The target is a TonB-dependent receptor from Novimethylophilus kurashikiensis.

Target sequence: MKGRPLKKAHLLVGLMLLAATLTSNAATVSVQDTPASRLALAKKITLITVDADGIRKELDKQIEDIPYIQRVPVAAELKKLTPEAIRNVNAQVLADQFTYKELEVILMSETHKAEMQSVPGKLGAYNSEVNERFKAILKKAFDTSTPTE

Starting binder sequence: MKETQNKLEKIAEESVKNGESIDEALEKAKKFLKEEGKTEREIDFFSLLFIFIYFLAKIVYGLYKKAKGQ

This is the structural model for those sequences.
Amino acid sequence: MKGRPLKKAHLLVGLMLLAATLTSNAATVSVQDTPASRLALAKKITLITVDADGIRKELDKQIEDIPYIQRVPVAAELKKLTPEAIRNVNAQVLADQFTYKELEVILMSETHKAEMQSVPGKLGAYNSEVNERFKAILKKAFDTSTPTE
Amino acid sequence: MKETQNKLEKIAEESVKNGESIDEALEKAKKFLKEEGKTEREIDFFSLLFIFIYFLAKIVYGLYKKAKGQ
């Protein structure tokens, strides 16, 4: 049946072609590094880099340890810091401090980081198989090269 | 104020480099704030701020490693 997964190379090339097409069309048409275009990239970056749920969880935990009176007014204001609000503060600072091209590099780097996560798990098997193959080659060479026992 | 924040940023940076959790890092930050003689209200404020300092340090350290790994 159809439905075999795409090879990594085909998926990566397809993603890069799609990204290049969209980037070429958008970047060429816009011509400019603008606050809006930088913010859009920064928001994509913060979806990957900012553990907003982790921040929110720790904030809630620490708020429970604040004295009752302080906790009530502080907790109400801090509840306005939703995960989205936390990401938006980060995204706005990224958009303010980095150029569009720098943000593109950061986004690509973070995207490749996620794809690279399966590679370390495969390196062990790769290393082991290569070692076994060279051991077999060497064993054959030694078995055939000397008459001594 | 700025001196306190700078030292908290240092604590966060070292904690992130050592692979310490937010909870381990907060314990160190609170100990430092108490040793500095901060009031309870100041400790509450800086402890909440430290959460953002720690997670930003984690982001920055990750980006730094990526830039150096090229």
């Amino acid at each position: 049946m159809k439905g075999r997964p795409l090879k990594k190379a085909h998926l990566l090339v397809g993603l890069m072609l799609l990204a290049a097409t969209l980037t070429s069309n958008a970047a060429t048409v816009s011509v400019q590094d603008t606050p809006a275009s930088r913010l859009a990239l920064a928001k994509k970056i913060t979806l990957i880099t900012v553990d907003a749920d982790g921040i929110r969880k720790e904030l809630d935990k620490q708020i429970e340890d604040i004295p009752y009176i302080q906790r009530v007014p502080v907790a109400a204001e801090l509840k306005k810091l939703t995960p989205e609000a936390i990401r938006n503060v980060n995204a706005q600072v990224l958009a303010d401090q980095f150029t569009y091209k720098e943000l593109e590099v950061i986004l690509m780097s973070e995207t490749h980081k996620a794809e690279m996560q399966s590679v370390p798990g495969k390196l062990g098997a790769y290393n082991s198989e290569v070692n076994e193959r060279f051991k077999a080659i060497l064993k054959k060479a030694f078995d055939t090269s000397t008459p001594t026992e | 104020m700025k001196e306190t924040q700078n030292k908290l940023e240092k604590i966060a940076e070292e904690s992130v480099k050592n692979g310490e959790s937010i909870d381990e890092a907060l314990e160190k930050a609170k100990k430092f704030l108490k040793e500095e003689g901060k009031t309870e209200r100041e400790i509450d404020f800086f402890s909440l701020l430290f959460i953002f300092i720690y997670f930003l340090a984690k982001i920055v350290y990750g980006l730094y490693k990526k830039a150096k790994g090229q």

Nothing here was measured; all structures and outcomes are computed predictions.

The first trial changes binder leucine 48 to valine, phenylalanine 52 to tyrosine and phenylalanine 55 to histidine. With these in place, the binder is predicted to underperform the starting design, which remains the incumbent. Originally, Leu48 rests on target Ile66, Phe52 on target Ile55 and Leu59, and Phe55 on target Asp51, Gly54 and Ile55. The variant cannot be placed reliably. Smaller or more polar side chains may suit this largely nonpolar surface poorly, but no single mutation can be blamed.

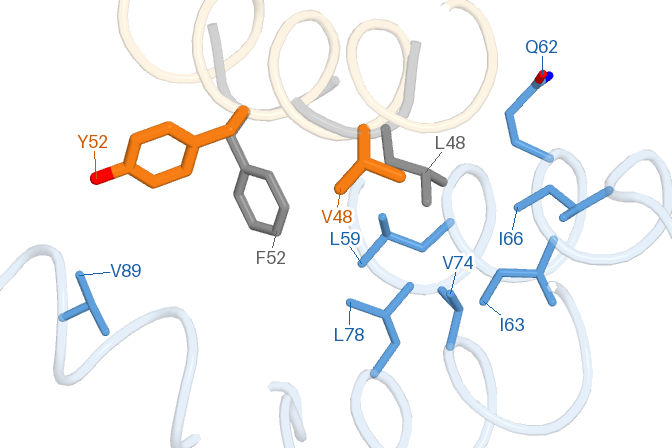
Phenylalanine 52 to tyrosine and leucine 48 to valine, overlaid on the earlier pose, with old side chains gray, new ones orange, and target residues including Leu59 and Ile66 blue. Only one of the repeated predictions is pictured each time, with dashes for its possible hydrogen bonds; a bond that most other predictions lack is treated as absent in the text.

Relative to the incumbent, mutating isoleucine 59 to threonine leaves the predicted association about the same. Isoleucine touches target Thr49 and Val50, whereas threonine gives up Val50 and hydrogen bonds to the Thr49 backbone. Binder Leu63 also reaches target Glu110. The gains and the loss appear to cancel, and the incumbent stands.

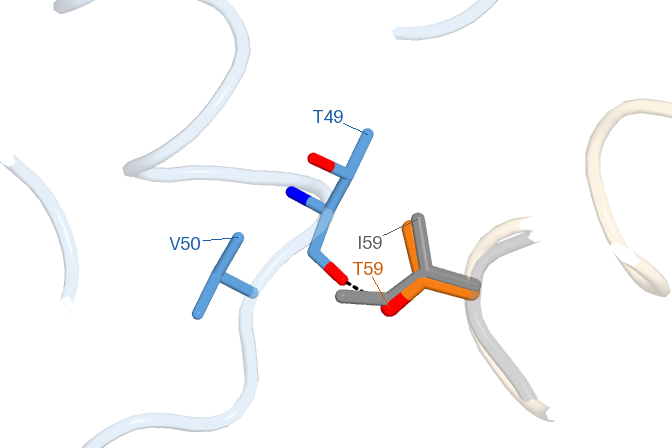
Isoleucine 59 to threonine beside target Thr49 and Val50, with the old binder overlaid on the new pose.

The third trial, leucine 56 to glutamine, is computed to be favorable. Leucine only grazes target Asn90, while glutamine hydrogen bonds to it and lies against target Tyr126, Asn127 and Val130. An amide probably helps by offering Asn90 a polar partner with little change in bulk. Binder Leu48 and Ile59 also gain contacts with target Gln62 and Tyr126, respectively. The variant becomes the incumbent.

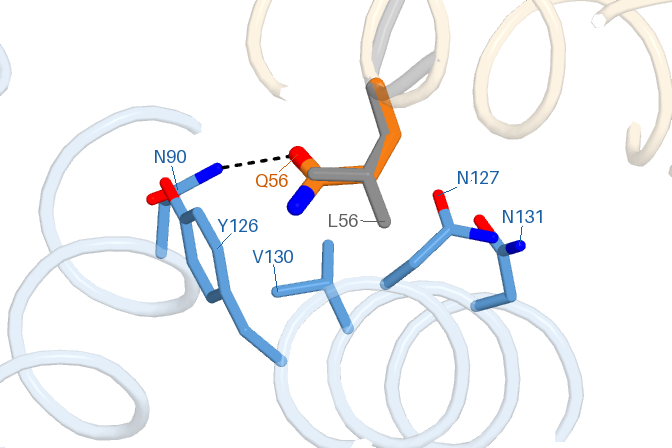
Leucine 56 to glutamine near target Asn90, Tyr126, Asn127 and Val130, with the old binder overlaid on the new pose.

Predicted affinity following the mutation of isoleucine 22 to valine turns out essentially unchanged. Either side chain reaches target Glu58 from the binder's second helix, so the extra methyl group seems dispensable. Binder Leu48 loses touch with target Gln62, and the mutation is not kept.

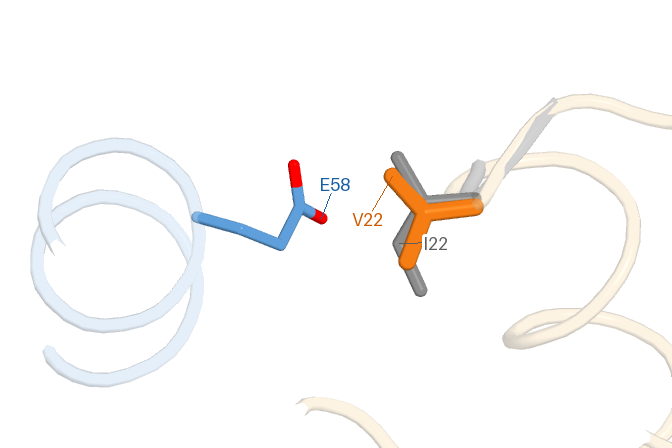
Isoleucine 22 to valine beside target Glu58.

Under the mutation of glutamine 56 to histidine, modelled affinity goes down. No dependable binding geometry emerges, so the new contacts are unknown. A rigid ring may be unable to reproduce the flexible amide's hydrogen bond to target Asn90. Gln56 stays.

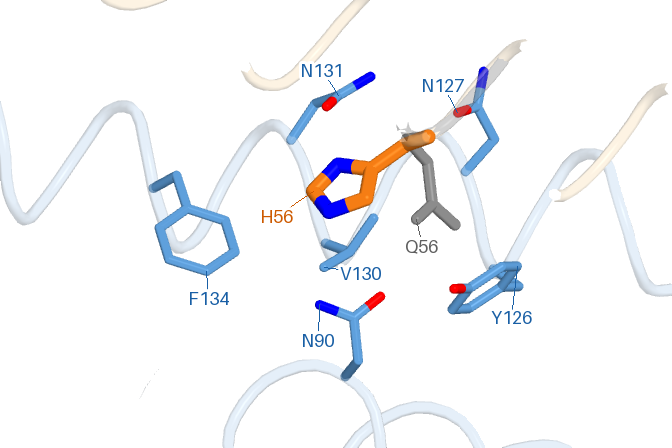
Glutamine 56 to histidine near target Asn90, Asn127 and Val130.

With glutamate 40 changed to isoleucine, leucine 48 to isoleucine and glutamine 70 to asparagine, the binder is predicted to roughly match the incumbent. Ile48 keeps target Leu138 but trades target Leu59, Gln62 and Phe142 for Ile69, while neither Ile40 nor Asn70 engages the target consistently. Binder Met1 gains contact with target Lys135 and binder Arg41 hydrogen bonds to target Tyr68, but binder Lys30 loses a salt bridge to target Asp65. None of these mutations is carried forward.

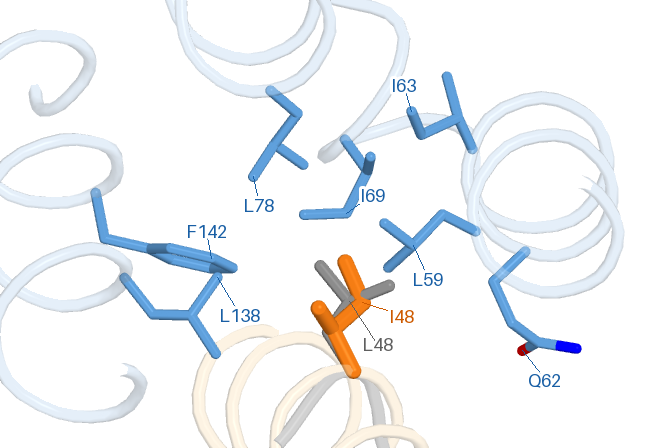
Leucine 48 to isoleucine among target Leu59, Ile69, Leu138 and Phe142.

The seventh trial changes aspartate 44 to methionine, leucine 48 to isoleucine and isoleucine 53 to methionine, all in the third helix. Relative to the incumbent, they greatly strengthen the predicted association, and all are kept. Met44 retains target Ile66 and Phe142 and adds Pro67. Ile48 narrows its contacts to target Leu138 and Phe142, and position 53 still meets target Asn131. Binder Glu9 loses a hydrogen bond to that asparagine, and binder Ile51 parts from target Ile55. Replacing a charge among nonpolar neighbors with a hydrophobic chain is a plausible explanation, though no variant isolates it.

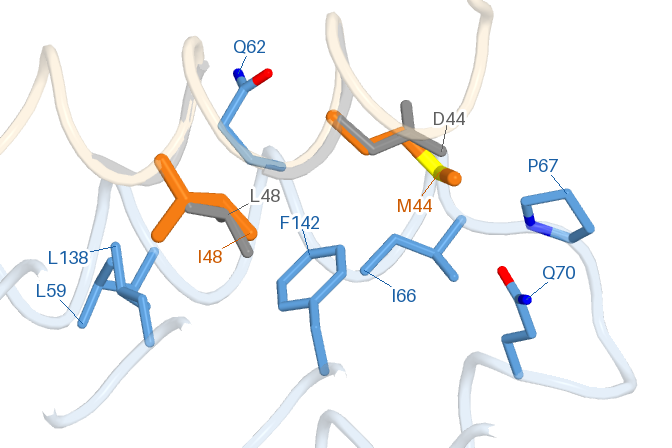
Leucine 48 to isoleucine and aspartate 44 to methionine near target Ile66, Pro67, Leu138 and Phe142.

Glutamate 9 to tyrosine, in the binder's first helix, is computed to be strongly unfavorable. Glutamate hardly reaches target Asn131, whereas tyrosine settles against it. These contacts do not explain the loss, and Glu9 is retained.

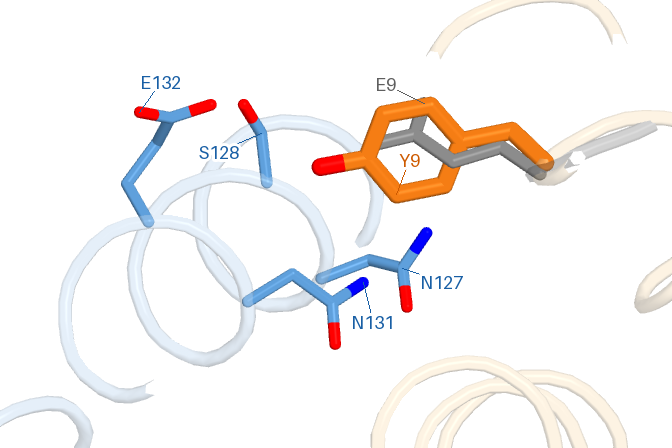
Glutamate 9 to tyrosine near target Asn127, Ser128, Asn131 and Glu132.

The ninth trial returns to isoleucine 59 to threonine. Predicted affinity turns out much higher, and the variant becomes the incumbent. Threonine again hydrogen bonds to the backbone of target Thr49, relinquishing target Val50 and Tyr126. This time, binder Ile48, Ile51 and Tyr64 gain contacts with target Leu78, Ile55 and Pro120, respectively. The mutations accepted since the second trial may allow the smaller residue to seat the whole helix better, so a neutral mutation can be worth retesting in a new background.

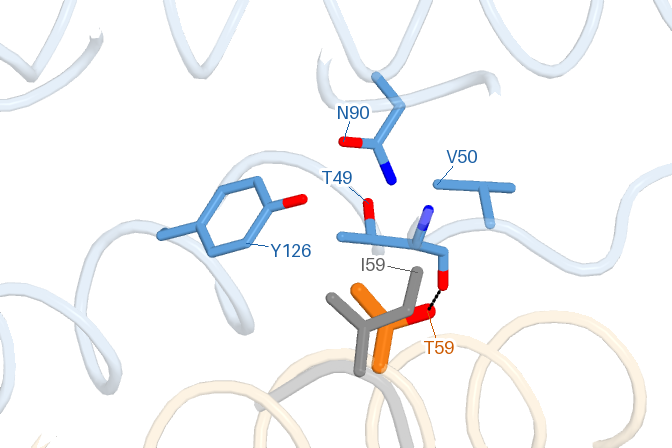
Isoleucine 59 to threonine near target Thr49, Val50 and Tyr126.

Under the mutation of phenylalanine 55 to tyrosine, expected affinity goes down sharply. The ring still covers target Asp51, Gly54 and Ile55 but loses Glu58. The added hydroxyl may be hard to accommodate or costly to strip of water, and the mutation is discarded.

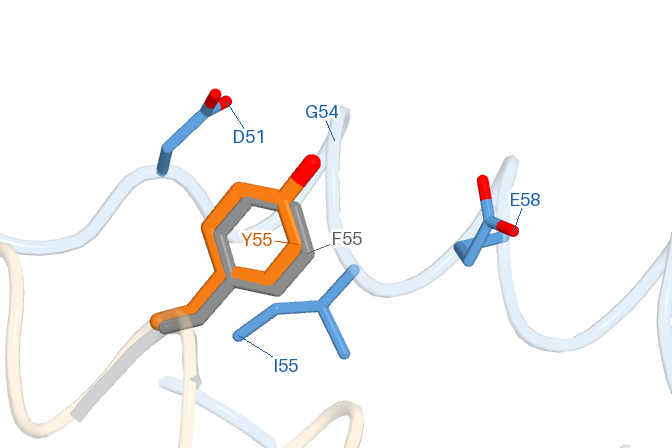
Phenylalanine 55 to tyrosine against target Asp51, Gly54, Ile55 and Glu58.

With leucine 63 changed to phenylalanine, the binder is predicted to underperform the incumbent. Leucine touches only target Leu123, while the ring also reaches target Thr49, Ile106, Glu110, Met116 and Tyr126. Binder Gln56 gains target Tyr126, but binder Val60 loses target Leu123. The extra bulk may disturb neighboring packing, so broader contact need not mean a better fit. Leu63 stays.

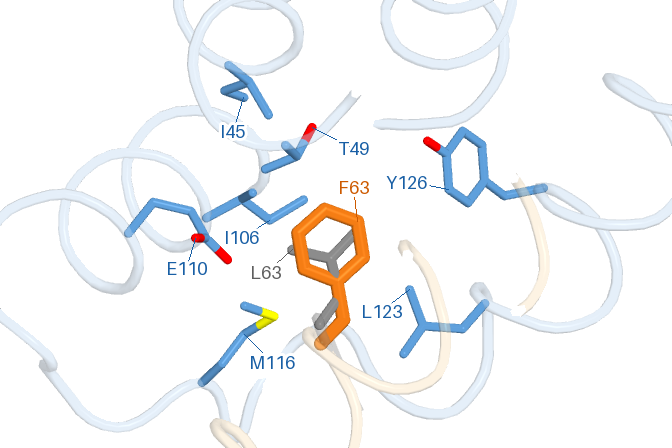
Leucine 63 to phenylalanine among target Ile106, Met116, Leu123 and Tyr126.

Relative to the incumbent, phenylalanine 55 to alanine greatly weakens the modelled association. Alanine keeps target Ile55 but abandons Asp51, Gly54 and Glu58, and a new hydrogen bond from binder Gln56 to the backbone of target Tyr126 does not compensate. Together with the tyrosine result, this suggests that the surface around target Gly54 prefers a broad ring without a polar group. Phe55 is retained.

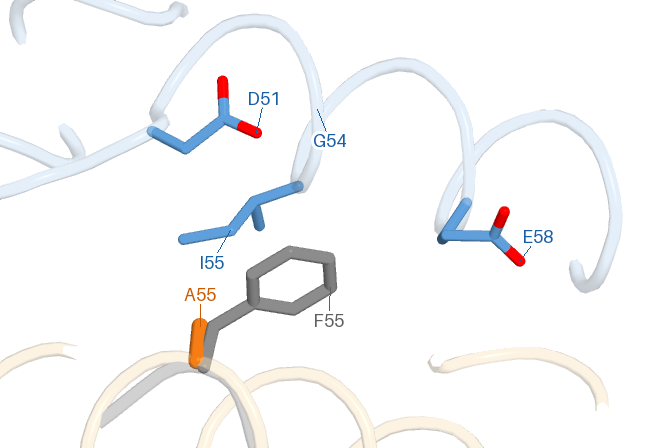
Phenylalanine 55 to alanine near target Asp51, Gly54, Ile55 and Glu58.

Glutamine 56 to tyrosine is predicted to be strongly unfavorable. Glutamine bonds to target Asn90 and touches target Asn127 and Val130, whereas the variant has no trustworthy placement. As with histidine, a ring probably fits poorly here despite its ability to hydrogen bond. The incumbent stands.

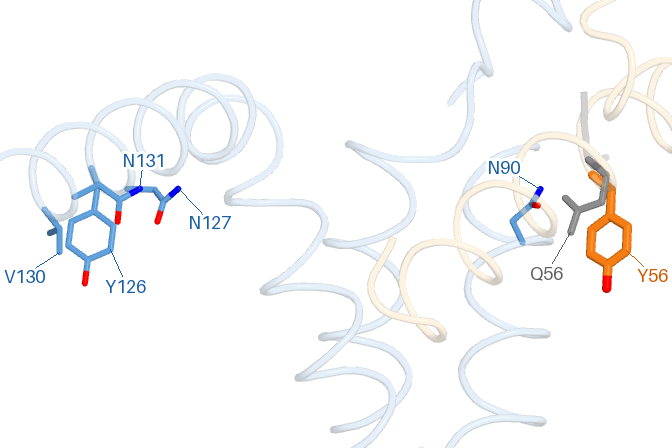
Glutamine 56 to tyrosine near target Asn90, Asn127 and Val130.

The next trial combines phenylalanine 45 to tyrosine, phenylalanine 52 to methionine and valine 60 to leucine. Computed affinity turns out much lower, and the set is rejected. In the incumbent, Phe45 lies on target Leu138, Lys139 and Phe142, Phe52 on target Ile55, Leu59 and Phe134, and Val60 on target Leu123, Tyr126 and Asn127. These patches may be sensitive to shape, but the variant's position is uncertain and the three effects cannot be separated.

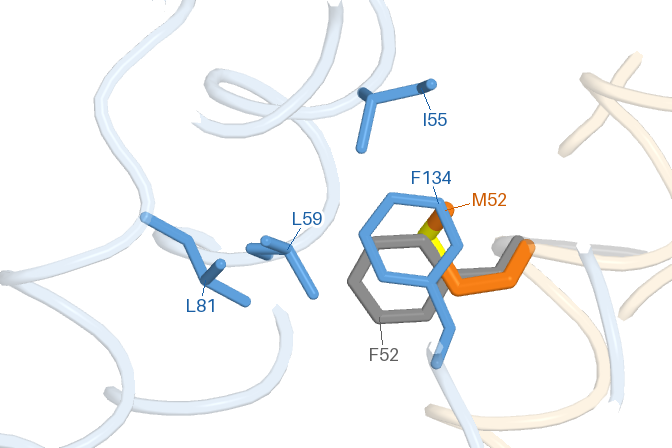
Phenylalanine 52 to methionine, overlaid on the earlier pose, among target Ile55, Leu59, Leu81 and Phe134.

Under the mutations phenylalanine 45 to isoleucine, isoleucine 51 to leucine and glutamine 56 to leucine, predicted affinity goes down steeply, and none is kept. No reliable complex emerges. Leu56 cannot hydrogen bond to target Asn90, Ile45 lacks the ring that meets target Phe142, and Leu51 shifts the branching of a side chain that fits against target Ile55, Glu58, Leu59 and Gln62. Any of these could contribute.

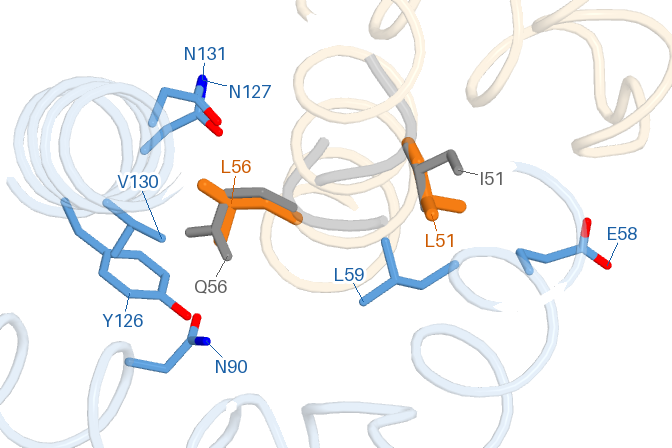
Isoleucine 51 to leucine and glutamine 56 to leucine near target Glu58, Leu59, Asn90 and Val130.

With phenylalanine 45 changed to glutamine, the binder is predicted to underperform the incumbent by a wide margin. The variant's contacts cannot be established, but an amide is probably a poor substitute for a ring lying against target Leu138, Lys139 and Phe142. The losses involving tyrosine and isoleucine here are consistent with a preference for phenylalanine, which is retained.

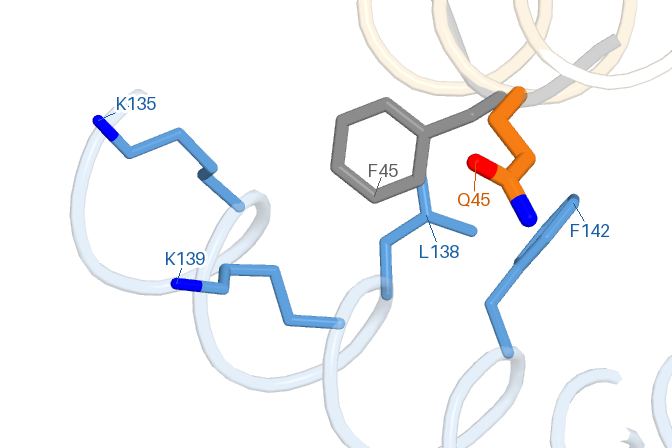
Phenylalanine 45 to glutamine, overlaid on the earlier pose, near target Leu138, Lys139 and Phe142.

The best design comes from the ninth trial and is predicted to bind far better than the start. It carries aspartate 44 to methionine, leucine 48 to isoleucine, isoleucine 53 to methionine, leucine 56 to glutamine and isoleucine 59 to threonine.

Final binder sequence: MKETQNKLEKIAEESVKNGESIDEALEKAKKFLKEEGKTEREIMFFSILFIFMYFQAKTVYGLYKKAKGQ

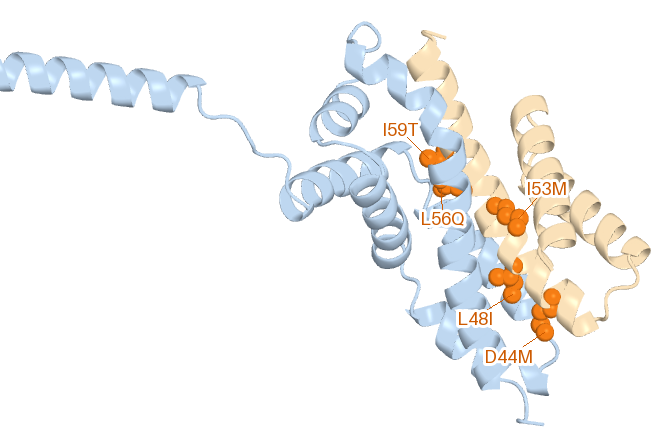
The final complex, with the target pale blue, the binder pale orange, and side chains that differ from the start as orange spheres.

The predictions favor a binder whose third helix presents a mostly hydrophobic face. Met44, Phe45 and Ile48 gather around target Phe142, while Ile51, Phe52 and Phe55 cover the region around target Ile55. Single mutations support phenylalanine at binder positions 45 and 55, whereas Met44, Ile48 and Met53 are supported only as a group. Polar side chains are favored where they have a specific partner: glutamine at 56 for target Asn90 and, given the other accepted mutations, threonine at 59 for the backbone of target Thr49. The predictions disfavor glutamine at binder position 45, shrinking or hydroxylating Phe55, and the aromatic replacements tried at 9, 56 and 63, even where these add contacts.